# Changing a minibinder against an Anaerococcus MarR regulator

The binder covers a helical face and a neighboring strand-and-loop region of a MarR-family transcriptional regulator from Anaerococcus.

Target: MNDNILEDIVRKTKLHFYMSVFREFEDSDRPLSIEESMLLEVIDYLDRPSINDLVNFLHISQPNMSYKVNVLVKKGYVRKVKNNKDQRFLHVVLTEDYLSYKQKKKEFTKDAMTRAEEKLNQKEIENLYHSLYLVDGVLGEKLEEYLKDYKGK

Starting binder: GLDELMARLSPSQQAKLQSLVDEFNAFMAKGGKTPEEEEAFFEEFFNRADLLSVEIEEENGDEELLDQYLDVKNDFAKAFMQ

Backbone model:
Amino acid sequence: MNDNILEDIVRKTKLHFYMSVFREFEDSDRPLSIEESMLLEVIDYLDRPSINDLVNFLHISQPNMSYKVNVLVKKGYVRKVKNNKDQRFLHVVLTEDYLSYKQKKKEFTKDAMTRAEEKLNQKEIENLYHSLYLVDGVLGEKLEEYLKDYKGK
Amino acid sequence: GLDELMARLSPSQQAKLQSLVDEFNAFMAKGGKTPEEEEAFFEEFFNRADLLSVEIEEENGDEELLDQYLDVKNDFAKAFMQ
């Protein structure tokens, strides 16, 4: 019995992520590196961050972050938009090009869940989702604790 | 690079880019900068550089011009990444 089944699940999704980035490099005239793909995931997670939000989150200097974001702008995966409340400030937002790519990647886990559900009755499906929501909630709390400790250093 | 970009910008945009160039050169020439001074300068400078990029995109609608400006902006960033 694997005492940490969650790690095995995460490993498979992580492997799929890396291979998806690799394939996109071969099939695109605007390829993403692993580092660029992770920056896009951070931008998505923080939801319309400023450059300063990214600097503080990743502890990368302002010029370095500005450079990295600019590369993503030139590749068409992000845009800088004015803050609706104060137009002297900018947010970094994901474009439709990236969101379309993200949707394709989400299909992997969605398909896996669909296939698993086909092997279960309705009660078992309900129990599965209940347990997954519980795990997701705990992971979210652990991540926030990690981020508080990291930012405080 | 910079001379070619300047020729393609509106007078207002030219003035804003020239201001950024002047501030960059003044900051680079300044001796004894503290980390706090650098951080404050970077935040303000790159925010204003980013605002100009949005202005170019909105007013000109020229993807090639925007890309050319972003190349110049990256040259500023590279100077500080060393």
């Amino acid at each position: 019995m694997n005492d940490n089944i969650l790690e095995d699940i995460v490993r498979k999704t992580k492997l799929h992520f890396y291979m998806s980035v690799f394939r996109e490099f071969e099939d695109s005239d605007r390829p993403l590196s692993i580092e660029e793909s992770m920056l896009l995931e951070v931008i998505d997670y923080l939801d319309r961050p400023s450059i300063n939000d990214l600097v503080n989150f990743l502890h990368i200097s302002q010029p370095n972050m500005s450079y990295k974001v600019n590369v993503l702008v030139k590749k068409g995966y992000v845009r800088k938009v004015k803050n609706n409340k104060d137009q002297r400030f900018l947010h970094v937002v994901l474009t439709e090009d990236y969101l379309s790519y993200k949707q394709k990647k989400k299909e992997f886990t969605k398909d896996a869940m669909t296939r698993a559900e086909e092997k279960l009755n309705q009660k078992e499906i309900e129990n599965l989702y209940h347990s997954l929501y519980l795990v997701d909630g705990v992971l979210g709390e652990k991540l926030e604790e990690y981020l508080k400790d990291y930012k405080g250093k | 690079g910079l001379d070619e970009l300047m020729a393609r910008l509106s007078p207002s945009q030219q003035a804003k880019l020239q201001s950024l160039v002047d501030e960059f050169n003044a900051f680079m020439a300044k001796g004894g900068k503290t980390p706090e001074e650098e951080e404050a300068f970077f935040e303000e400078f790159f925010n204003r550089a980013d605002l100009l990029s949005v202005e170019i995109e909105e007013e000109n609608g020229d993807e090639e011009l925007l890309d050319q400006y972003l190349d110049v902006k990256n040259d500023f960033a590279k100077a500080f990444m060393q």

The binder's third and fourth helices make the contacts. Each variant is compared with the template, the best design so far. Nothing here has been made or tested; structures and outcomes alike are computed.

## L51F and E63K

Q: Binder L51 in helix 3 touches target R88 and L90, while binder E63 in helix 4 has no steady partner. What do L51F and E63K do?

A: Predicted affinity increases, and this variant becomes the template. F51 adds target F89 to its contacts, and K63 hydrogen-bonds to target K74's backbone. The larger ring plausibly covers the loop better, though either change could be responsible.

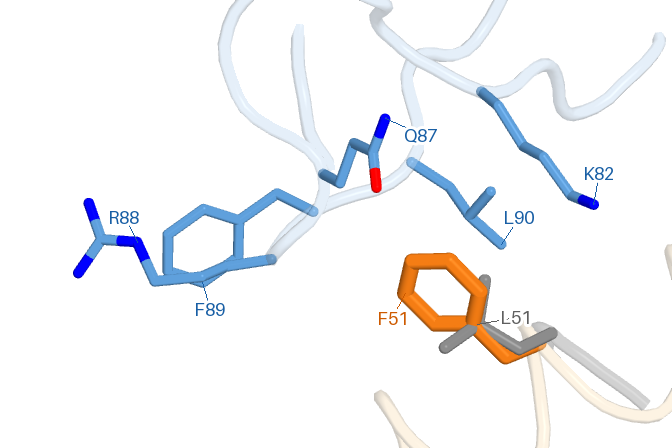
L51F beside target R88, F89 and L90, with the old side chain gray, the new one orange and target residues blue. These views use one predicted model apiece and draw its polar contacts as dashes; a bond that most other predictions lack is treated as absent in the text.

## N74M and K78L

Q: In binder helix 4, N74 and K78 touch target Y67, and N74 hydrogen-bonds to target N70. How do N74M and K78L fare?

A: The variant is more likely to bind, by the model, and both changes are kept. M74, L78 and now binder A77 lie against Y67, with M74 also touching N70. Nonpolar surroundings probably suit that ring, offsetting lost hydrogen bonds, including those from binder K63 and K73.

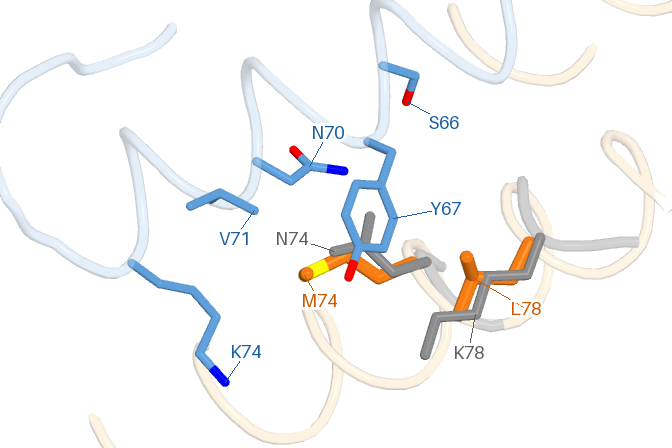
N74M and K78L near target Y67 and N70.

## D50E and F51H

Q: Binder D50 forms a salt bridge with target K80, and F51 covers target R88, F89 and L90. What follows from D50E with F51H?

A: Predicted affinity is far lower, so the template stays. The model finds no reliable binding arrangement. A longer acid may misplace the charge, or polar histidine may suit the loop poorly.

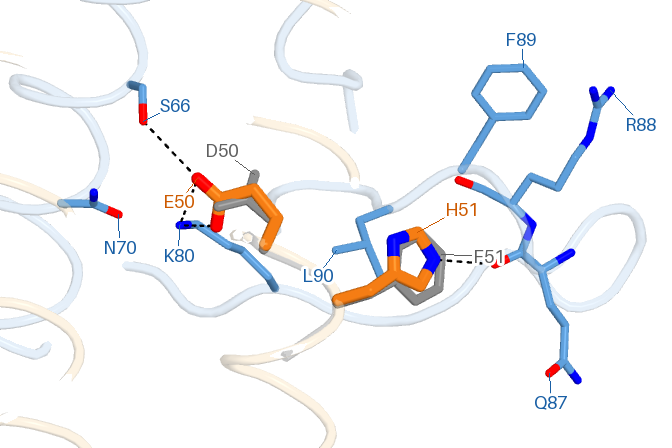
D50E and F51H with target K80, R88, F89 and L90.

## M81I

Q: Binder M81, ending helix 4, touches target P63, N64 and Y67. What does M81I do?

A: It is expected to reduce affinity and is dropped. Isoleucine touches the same residues, so contacts alone don't explain this; its branched shape may fit less well than flexible methionine.

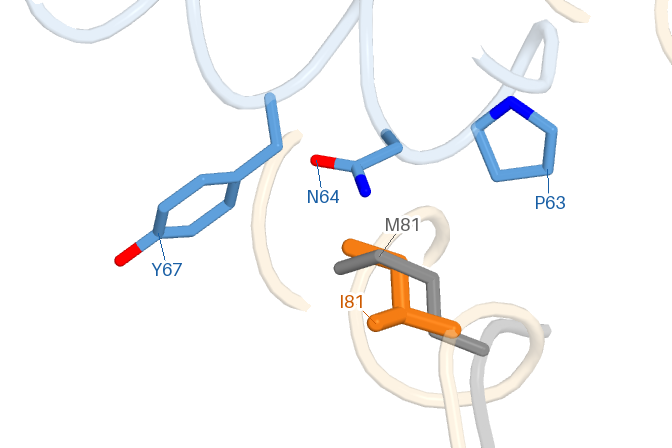
M81I beside target P63, N64 and Y67.

## F42W and M74W

Q: Binder F42 rests on target Q62 and P63, and binder M74 on target Y67 and N70. What about F42W with M74W?

A: Predicted affinity decreases sharply, and neither is kept. The complex cannot be modelled with confidence; one or both tryptophans may be too bulky.

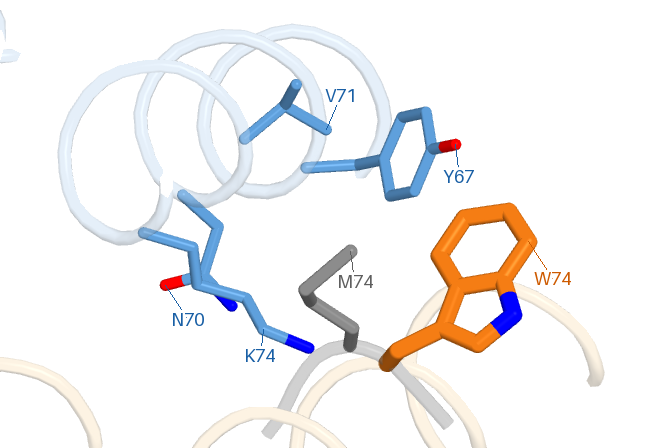
M74W near target Y67 and N70.

## F51H and M81Y

Q: Binder F51 covers target R88, F89 and L90, while M81 meets target P63, N64 and Y67. How do F51H and M81Y compare?

A: This variant is much less likely to bind, by the model, and is discarded. H51 hydrogen-bonds to the backbone of target Q87 and R88 but loses F89, and Y81 retains only N64. The new bonds apparently cannot replace the lost nonpolar contact.

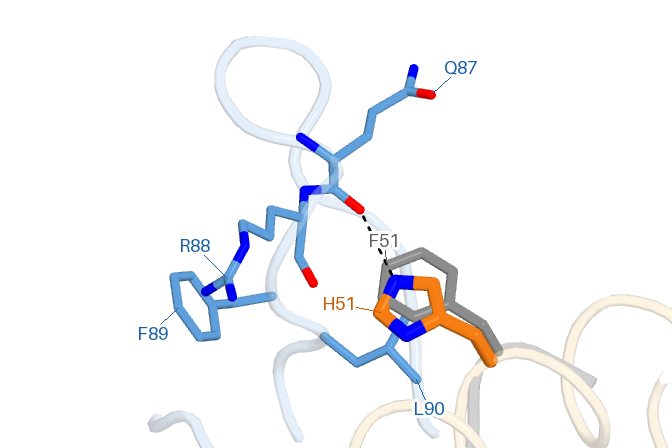
F51H beside target Q87, R88, F89 and L90.

## F46L and D50E

Q: In binder helix 3, F46 touches target P63 and S66, and D50 pairs with target K80. What comes of F46L with D50E?

A: Predicted affinity is much lower, leaving the template in place. No trustworthy arrangement emerges. D50E appears in both this and an earlier large loss, which casts suspicion on it without isolating it.

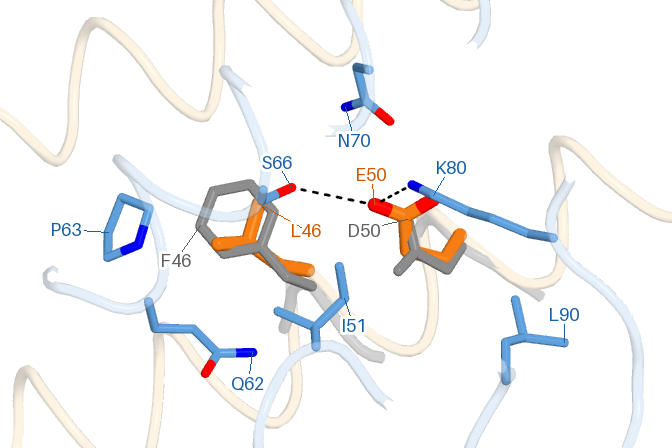
F46L and D50E with target P63, S66 and K80.

## D50Q and V54W

Q: Binder D50 pairs with target K80, and V54, a turn along, touches target L90. What do D50Q and V54W bring?

A: They are expected to reduce affinity greatly and are dropped. The binder's placement becomes uncertain. Glutamine cannot form a salt bridge, and tryptophan may crowd the target's strand.

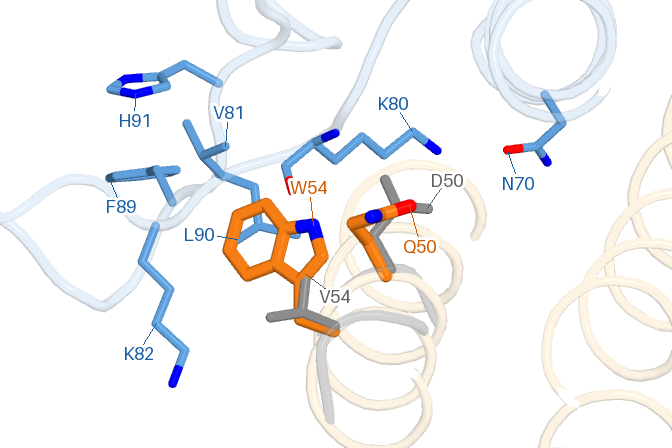
D50Q and V54W, laid onto the template's pose, near target K80, K82 and L90.

## N47Q

Q: Binder N47 in helix 3 hydrogen-bonds to target R88's backbone. What does N47Q do?

A: Predicted affinity is about the same, and the template stays. Glutamine makes the same bond, suggesting that either amide can reach.

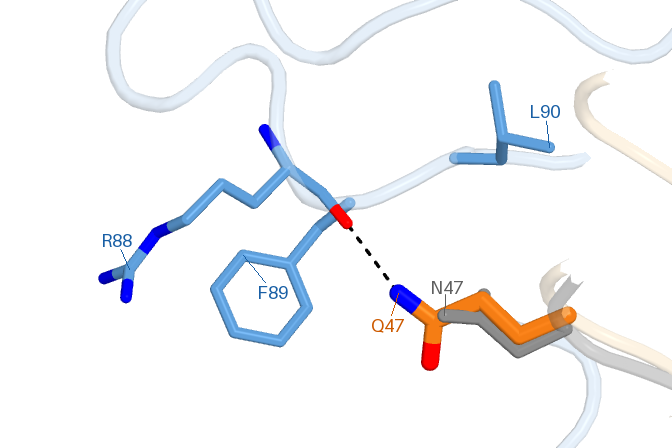
N47Q beside target R88, F89 and L90.

## F51Y and L70E

Q: Binder F51 covers target R88, F89 and L90, and binder L70 in helix 4 leans on target K74. How do F51Y and L70E fare?

A: Predicted affinity decreases, so neither is kept. Y51 trades R88 for target K82 and hydrogen-bonds to target Q87's backbone. E70 loses K74 and only grazes target N70, suggesting that leucine's contact with the lysine's carbon chain is useful, though either change may be costly.

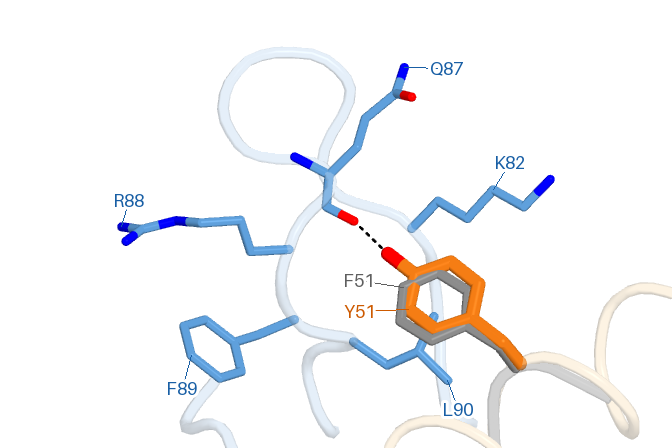
F51Y near target K82, Q87, R88, F89 and L90.

## N47A and F51D

Q: Binder N47 bonds to target R88's backbone, and F51 covers R88, F89 and L90. What happens with N47A and F51D?

A: By the model, the variant is far less likely to bind, and it is set aside. A47 touches F89 but loses the hydrogen bond, D51 merely brushes target K82 and L90, and binder E58 loses its salt bridge with K82. Both holds on the loop are loosened, probably explaining the drop.

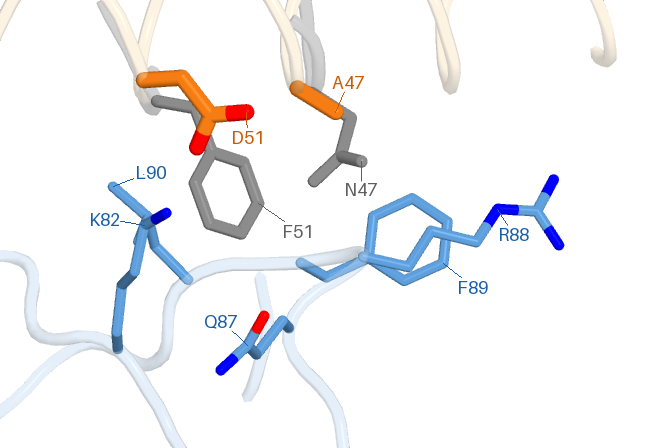
N47A and F51D near target R88, F89 and L90.

## D50R and A77L

Q: Binder D50 pairs with target K80, and A77 in helix 4 sits against target P63 and Y67. What about D50R with A77L?

A: Predicted affinity is far lower, and the template stands. No dependable complex is predicted. Arginine may repel K80, and leucine may overfill alanine's space.

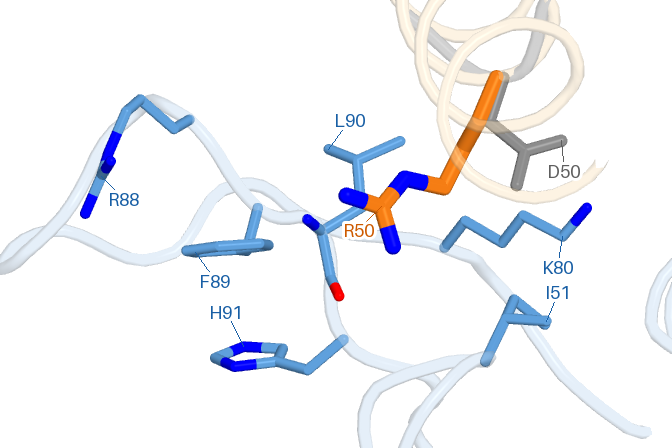
D50R, laid onto the template's pose, near target K80 and L90.

## K73E

Q: Binder K73 in helix 4 lies near target K80, another positive charge. What does K73E do?

A: It is expected to enhance affinity and joins the template. E73 forms a salt bridge with K80 and hydrogen-bonds to target S66 and N70, while binder S53 and V54 also engage K80. Turning repulsion into attraction is the likely reason.

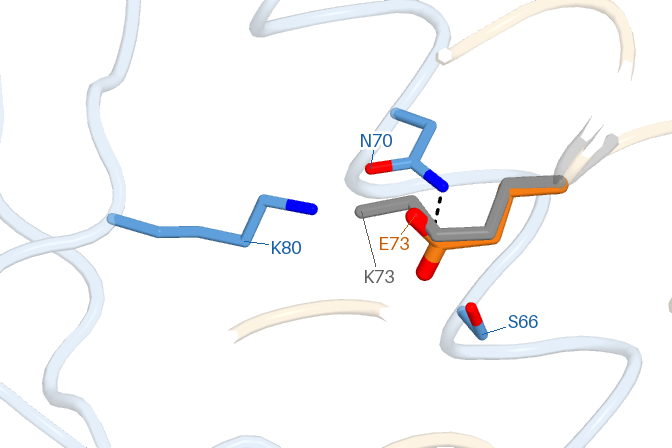
K73E with target S66, N70 and K80.

## E43G and F80L

Q: Binder E43 in helix 3 skims target N52 and Q62, and binder F80 in helix 4 touches target P63. What follows from E43G with F80L?

A: Predicted affinity hardly moves, and neither is adopted. G43 grazes Q62, and L80 still meets P63, which apparently needs no ring from this position.

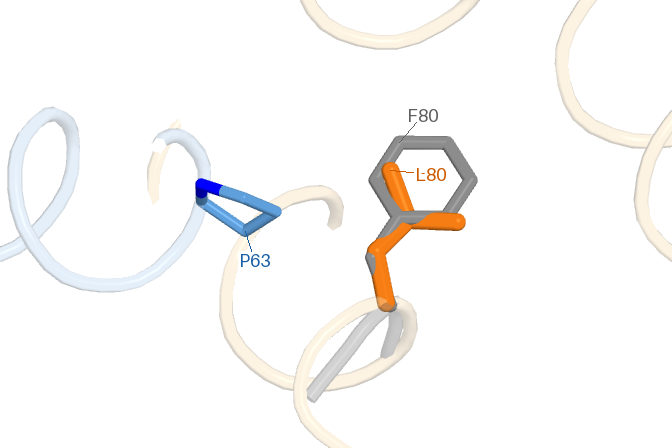
F80L beside target P63.

## F42M and G61D

Q: Binder F42 rests on target Q62 and P63, while G61, in a binder loop, has no lasting contact. How do F42M and G61D compare?

A: The variant is about as likely to bind, by the model, so the template remains. M42 keeps both contacts and D61 finds no steady partner, though binder M81 loses target Y67. Methionine seems an adequate nonpolar substitute.

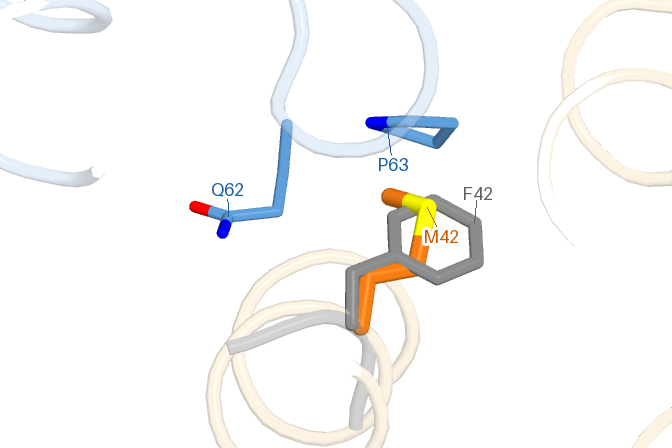
F42M beside target Q62 and P63.

## F46L

Q: Binder F46 now touches target Q62, P63 and S66. What does F46L do alone?

A: Predicted affinity is essentially unchanged, and F46 stays. Leucine keeps Q62 and P63 but loses S66. This tolerance points to D50E in the earlier paired loss, although the template now differs by K73E.

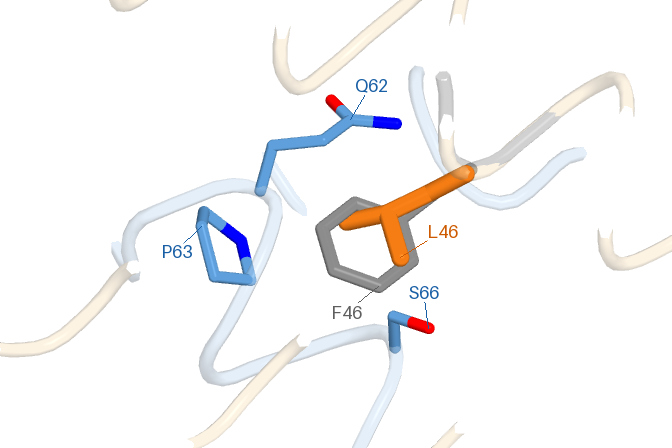
F46L near target Q62, P63 and S66.

## The resulting design

The best design carries L51F, E63K, K73E, N74M and K78L. Its predicted affinity is far higher than the starting binder's, and its interface is modelled with confidence.

Final binder: GLDELMARLSPSQQAKLQSLVDEFNAFMAKGGKTPEEEEAFFEEFFNRADFLSVEIEEENGDKELLDQYLDVEMDFALAFMQ

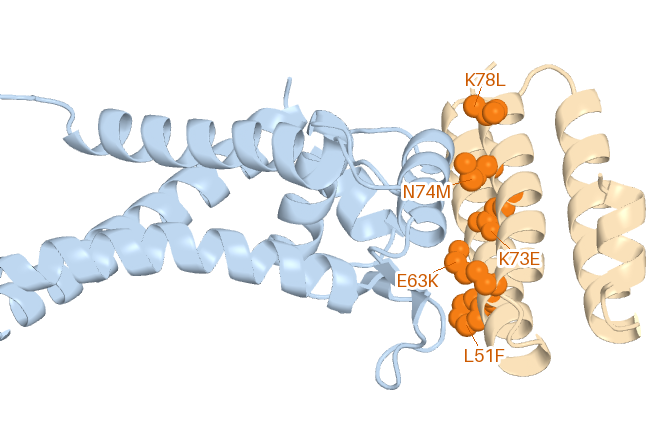
The final complex, target pale blue and binder pale orange, with side chains that differ from the start as orange spheres.

## What this target wants

The predictions favor acids around target K80: aspartate at binder 50 and glutamate at 73. Binder E57, E58 and D71 add salt bridges to target R79, K82 and K74. The target's loop suits phenylalanine at binder 51 and an amide at 47, with valine at 54 nearby.

Around target P63 and Y67, the model prefers nonpolar side chains: binder M74, A77, L78 and M81, with L70 against target K74. Binder positions 42, 46 and 80 tolerate the smaller nonpolar replacements tried.

The predictions argue against lysine at binder 73 and isoleucine at 81. Less certainly, since these changes came in pairs, they discourage replacing D50, making 51 or 70 polar, and adding bulk at 42, 54, 74, 77 or 81.